# Substitutions in a nanobody against a HotDog domain protein

The starting design is a 123-residue nanobody that rests its CDR2 and part of its framework against a strand, a helix and nearby loops of its target. That target is an acyl-CoA thioesterase-like N-terminal HotDog domain-containing protein from Sphingomonadales, possibly just one domain of it. All structures and binding effects here are model predictions, and experiments might show otherwise.

Target sequence: MPELELPAYARALGIRVHEIEDGVPVLTVDFGPSVEGRPGHYHGGATAGLLENAGYAALRTRLIEEGRAAQMKPVNITVQYLSAGKSQPSFAKGRITRLGRRNANITVEAWQSDRSRPIATAIMNILMG

Starting nanobody: EVQLLESGGGEVQPGGSLRLSCAASGFAISENTMSWYRQAPGKQREWVSTITPRGVTFYAESVKGRFTISRDNAKNTLYLQMSSLRAEDTAVYYCATVLEVLRGGRLEKVKYWGQGTLVTVKP

Modelled complex:
Amino acid sequence: MPELELPAYARALGIRVHEIEDGVPVLTVDFGPSVEGRPGHYHGGATAGLLENAGYAALRTRLIEEGRAAQMKPVNITVQYLSAGKSQPSFAKGRITRLGRRNANITVEAWQSDRSRPIATAIMNILMG
Amino acid sequence: EVQLLESGGGEVQPGGSLRLSCAASGFAISENTMSWYRQAPGKQREWVSTITPRGVTFYAESVKGRFTISRDNAKNTLYLQMSSLRAEDTAVYYCATVLEVLRGGRLEKVKYWGQGTLVTVKP
Repeated sequence: MPELELPAYARALGIRVHEIEDGVPVLTVDFGPSVEGRPGHYHGGATAGLLENAGYAALRTRLIEEGRAAQMKPVNITVQYLSAGKSQPSFAKGRITRLGRRNANITVEAWQSDRSRPIATAIMNILMG
Repeated sequence: EVQLLESGGGEVQPGGSLRLSCAASGFAISENTMSWYRQAPGKQREWVSTITPRGVTFYAESVKGRFTISRDNAKNTLYLQMSSLRAEDTAVYYCATVLEVLRGGRLEKVKYWGQGTLVTVKP
């Protein structure tokens, strides 16, 4: 089976697979200069990047398991920032809410120490071709 | 009764190879996501590799290209083939899974761990 590979920009930020939970990748990134926005806090763009990559990872895993080869093109991503990301590791996991032939809808949550209180969420709409 | 039993650990020279096994009972590994973790002395347990029911495999960056997860569904046994071993691979290796278990009329997710098998890579 082919392995899931993250894009170069995600790896440059330090984003990596933390574990596979219920067959879906949980991604993580450590706090550091490459993801810092305001002092001691994640840049919103870094948090959004973590969310987006977790959503892609969830969809890619599902497509691989179904034997589907498809390019994924984002239609949109909507991010809600719920609290500031503190200087500690962040995690994210995507969940497919709809999978059609050409479109997928995905929800994503990011958290730090308390998974029941996400620091951000996203909704992603993706074209597959 | 759910049980996971690891075996195959031992001492090996740098660059060597080992094959770990995890015999599962009480559930079918073919229907569940199976993972390997490891814990080096004085460190927290870390994820190593996972195989899904459909056979999709995942690896921690530190082991990609050197370790291969596989399974034999007929024997209900999970494997980890380790090659090009390095000193930093020295750890106790655990297999693990999450199952839904009926407790008091409710389904609960419970994580099960094996006892672990020690891998020592000599300096």

Numbering runs sequentially along each chain, without an antibody scheme. In the nanobody framework, W47 lies across target V17, H18, E19 and I20, and Y37 hydrogen-bonds to target E19. In CDR2, T50 touches target I20, V56 meets target E65, and F58 sits against target L4, I20 and T61. K109 in CDR3 forms a salt bridge with target D22.

## I29->V/R54->K/V56->L/V110->K

In the starting design, V56 leans on target E65, R54 grazes it, and I29 and V110 make no lasting contact. Given these four substitutions, the mutant is expected to surpass the start in binding, and it becomes the parent sequence.

L56 reaches target P2, E3, T61 and I64, while K54 settles against target E65. The longer leucine plausibly bridges the target's N-terminal loop and helix, though this mutant alone cannot assign the credit.

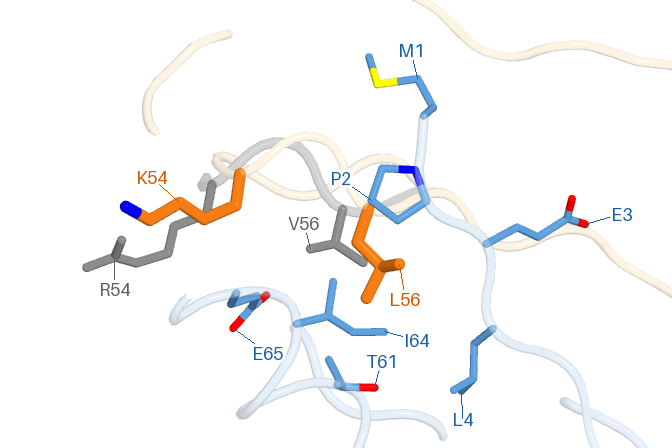
V56->L and R54->K, with old side chains in gray, new ones in orange, and target residues including P2, T61, I64 and E65 in blue. Only one of the repeated predictions is pictured each time, with dashes for its possible hydrogen bonds; the text counts only contacts that most of the models share.

## T57->H

T57 in CDR2 touches target M1 and hydrogen-bonds to the backbone of target P2 through both its backbone and its side chain. With histidine here, predicted binding stays about the same, so the parent sequence is kept.

H57 retains only the M1 contact, which suggests those hydrogen bonds are dispensable in this setting.

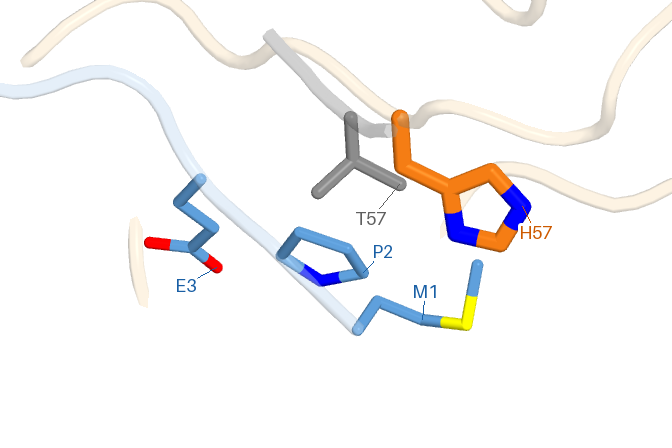
T57->H beside target M1, P2 and E3.

## L56->K

L56 lies among target P2, E3, T61 and I64. The predicted effect of lysine is to weaken binding sharply.

The mutant cannot be placed on the target with confidence. A charged group is probably a poor match for the nonpolar proline and isoleucine, even with glutamates nearby.

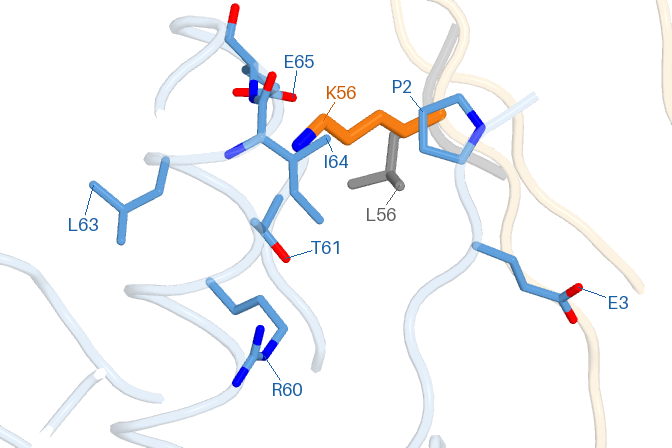
L56->K laid onto the parent's pose, near target P2, E3, T61 and I64.

## T50->E/T52->M/L56->G/F58->H

In CDR2, T50 touches target I20, T52 brushes target E65, L56 spans the loop and helix, and F58 contacts target L4, I20 and P25. This mutant is expected to fall far short of the parent sequence.

No reliable pose emerges. Stripping away nonpolar packing while adding charge beside I20 is a likely cause, but the four effects cannot be separated.

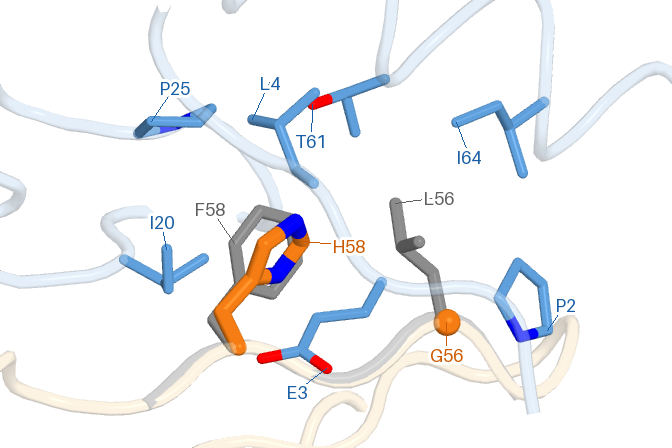
L56->G and F58->H overlaid on the parent's pose, with target P2, L4, I20 and I64.

## K54->H/T57->N/F58->L/V98->M

K54 rests on target E65, T57 on target M1 and P2, and F58 on target L4, I20 and P25, while V98 in CDR3 skims target D22. When all four are replaced, modelled binding weakens.

L58 keeps only L4, N57 loses the hydrogen bonds to P2, and H54 hardly reaches E65. Nanobody Y37 also loses its hydrogen bond, and nanobody E61 comes near the like-charged target E5. New contacts, such as M98 on target E21, apparently do not compensate.

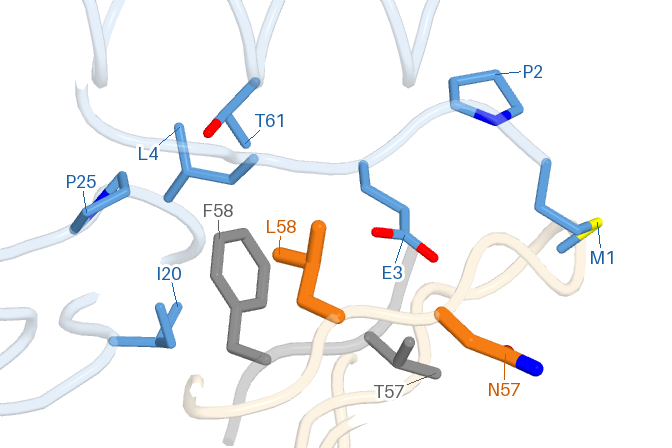
F58->L and T57->N with target M1, P2, L4, I20 and P25.

## T50->D

T50 sits against target I20 on the strand. Aspartate here is predicted to weaken binding greatly.

There is no dependable pose to inspect, but burying a carboxylate against isoleucine would likely cost it its water without offering a polar partner.

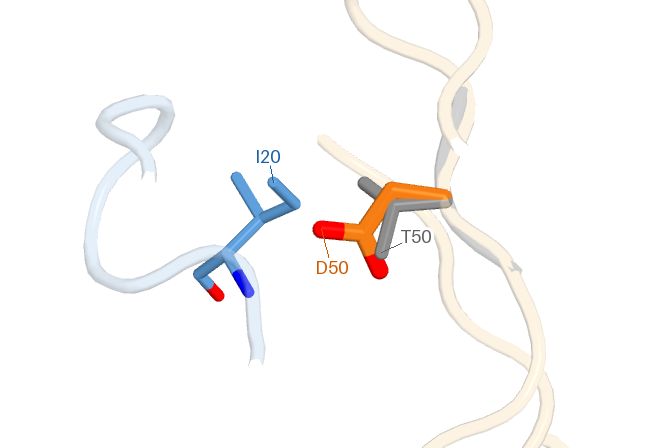
T50->D laid onto the parent's pose beside target I20.

## T33->I

T33 in CDR1 only grazes target G23. Given isoleucine, the mutant is expected to bind better than the parent sequence, and the substitution is carried forward.

I33 presses against target D22. Elsewhere, nanobody F58 regains target T61 and nanobody K64 hydrogen-bonds to the backbone of target L4, while K54 leaves target E65. The larger side chain may fill a gap beside the D22 loop.

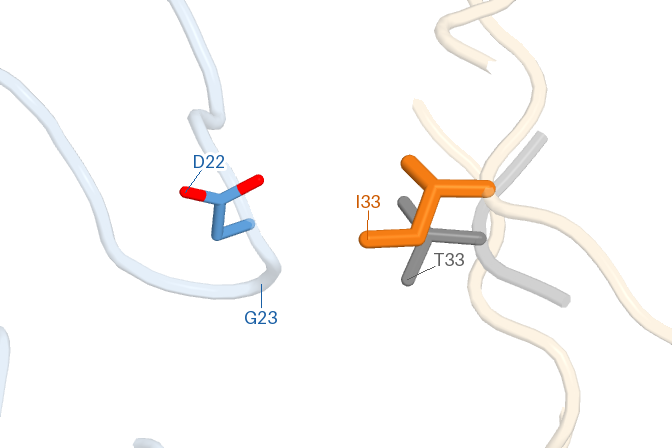
T33->I next to target D22 and G23.

## V29->I/I33->T/K54->R/F58->L

In this parent, I33 contacts target D22, F58 contacts target I20 and T61, and V29 and K54 have no steady partner. With these substitutions applied, computed binding weakens.

T33 makes only glancing contacts, L58 holds just I20, and nanobody Y37 loses its hydrogen bond. R54 gains a salt bridge to target E65, which seems too little to offset the losses.

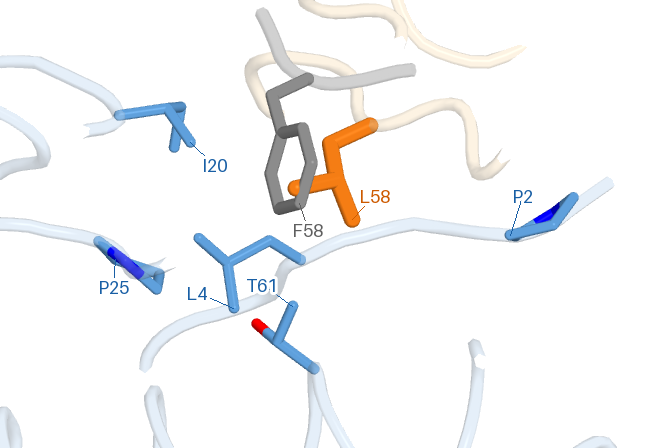
F58->L among target P2, L4, I20, P25 and T61.

## T57->V

In the current parent's model, T57 has no persistent target contact. What valine does to predicted binding is strengthen it, and this mutant becomes the parent sequence.

V57 lies against target M1 and makes a backbone-to-backbone hydrogen bond with target P2, and nanobody Y59 meets target E3. The K64 hydrogen bond goes, as does a salt bridge from nanobody K111 to target E19. Valine favors an extended backbone and offers methionine a nonpolar surface. That may matter more than the hydrogen bond, which H57 gives up at no apparent cost.

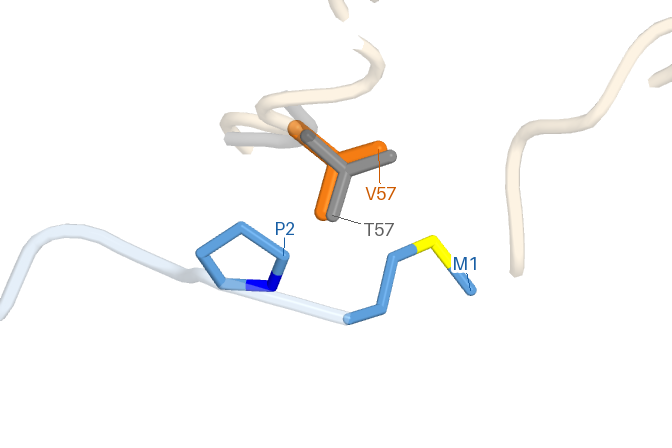
T57->V alongside target M1 and P2.

## G55->A

G55 in CDR2 lightly brushes target M1 and P2. With alanine, the mutant is expected to roughly equal the parent sequence, which stays in place.

A55 makes the same faint contacts, so its methyl group seems to add little.

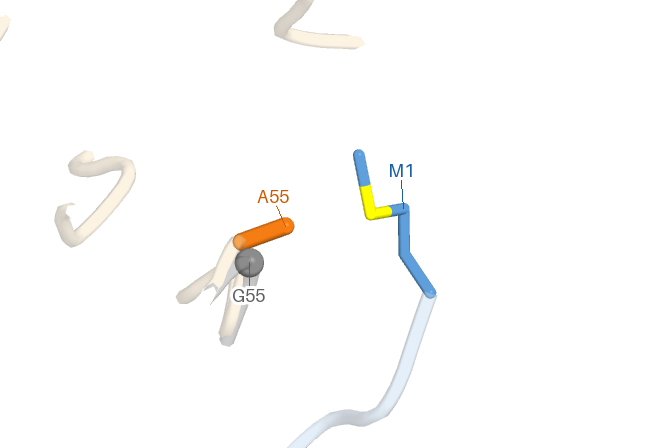
G55->A near target M1.

## T52->H/V57->F/Y59->D/K111->N

V57 and Y59 line target M1 to E3, while T52 and K111 just reach target E65 and E19, respectively. When these four change, predicted binding drops steeply.

The pose is too uncertain to read. Aspartate near target E3 could be repelled, and the larger rings could crowd the interface, but neither idea is tested alone.

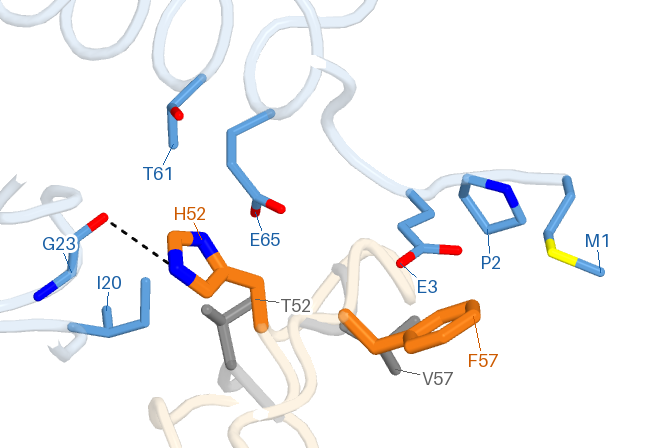
V57->F and T52->H with target residues including M1, P2, E3 and E65.

## V57->E

V57 touches target M1 and pairs with the backbone of target P2. The computed effect of glutamate is a large loss of binding.

No convincing pose remains. Since threonine and histidine are tolerated here, charge is a likelier problem than polarity alone, perhaps because the target's N-terminal stretch is already acidic.

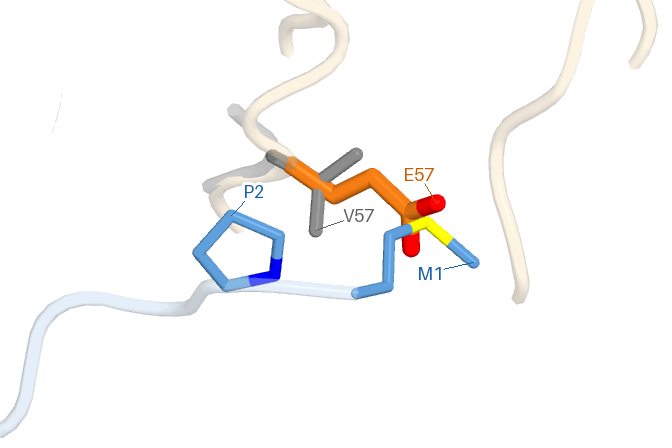
V57->E overlaid on the parent's pose, by target M1 and P2.

## K110->V

K110 in CDR3 has no stable contact with the target. Given a return to valine, the mutant is expected to fall short of the parent sequence.

V110 has none either, so contacts do not explain the result. Longer-range attraction between lysine and this acidic surface is one possibility.

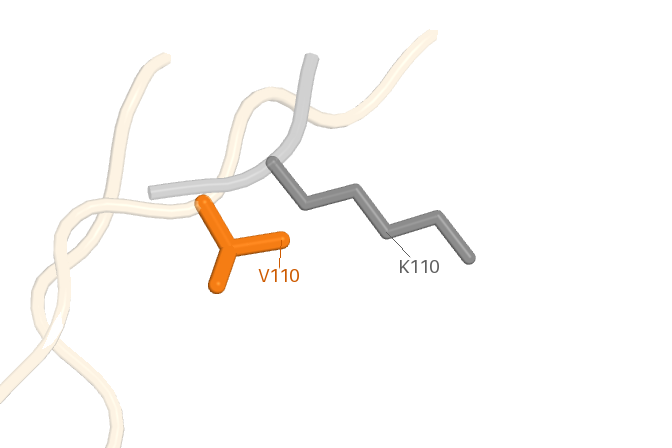
K110->V, with no target residue close enough to draw.

## I33->Y

I33 rests on target D22. When tyrosine takes its place, binding is predicted to weaken.

Y33 contacts target G23 instead, and nanobody T52 and K54 pick up contacts with target E65. With threonine and tyrosine both trailing isoleucine, a medium-sized nonpolar side chain appears to fit best.

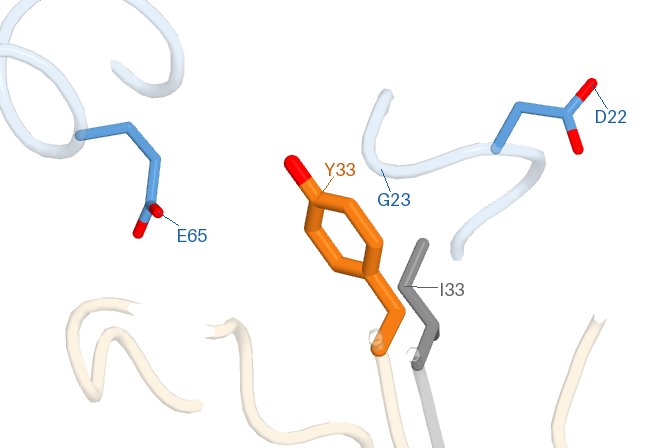
I33->Y with target D22, G23 and E65.

## F58->L

F58 now spans target L4 and I20. Leucine, as the only substitution, is predicted to weaken binding severely.

L58 keeps I20 but loses L4, and a regained salt bridge from nanobody K111 to target E19 does not rescue it. In every mutant carrying it, leucine reaches only one of these two residues, suggesting that the ring's breadth matters.

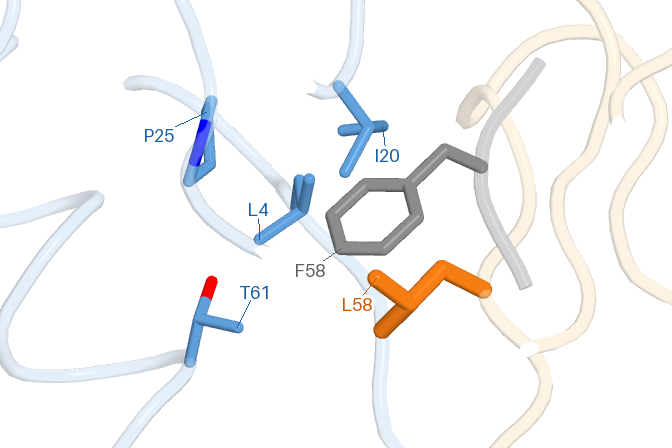
F58->L against target L4, I20, P25 and T61.

## The final design and what the target wants

The best design carries I29->V/T33->I/R54->K/V56->L/T57->V/V110->K. It is predicted to bind far better than the start, with moderate confidence in the modelled interface.

Final nanobody: EVQLLESGGGEVQPGGSLRLSCAASGFAVSENIMSWYRQAPGKQREWVSTITPKGLVFYAESVKGRFTISRDNAKNTLYLQMSSLRAEDTAVYYCATVLEVLRGGRLEKKKYWGQGTLVTVKP

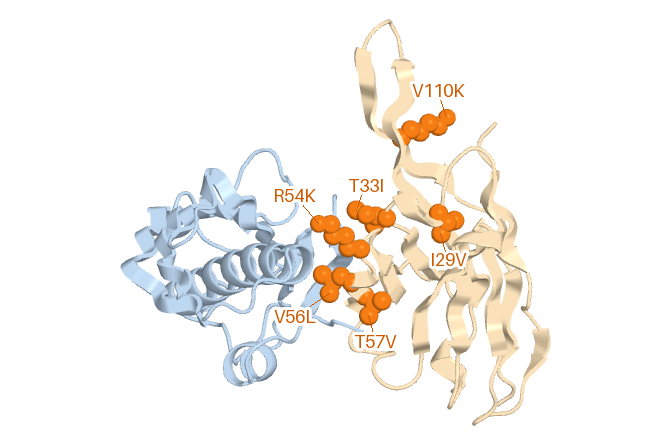
The final complex, with the target in pale blue, the nanobody in pale orange and side chains that differ from the start as orange spheres.

The predictions favor nonpolar packing from CDR2. That means an aromatic F58 across target L4 and I20, a compact V57 against target M1, an aliphatic L56 between target P2 and the helix, and a small, neutral T50 beside target I20. Outside CDR2, they prefer isoleucine at nanobody position 33 and lysine at 110. Nanobody W47 on the strand, Y37 at target E19 and K109 at target D22 complete the core contacts, though none is varied here.

Although the site is rich in acidic residues, extra salt bridges do not make up for lost packing in these models. The predictions argue against acidic side chains at nanobody positions 50 and 57, lysine at 56, a bulky ring at 33, and trading the ring at 58 for leucine.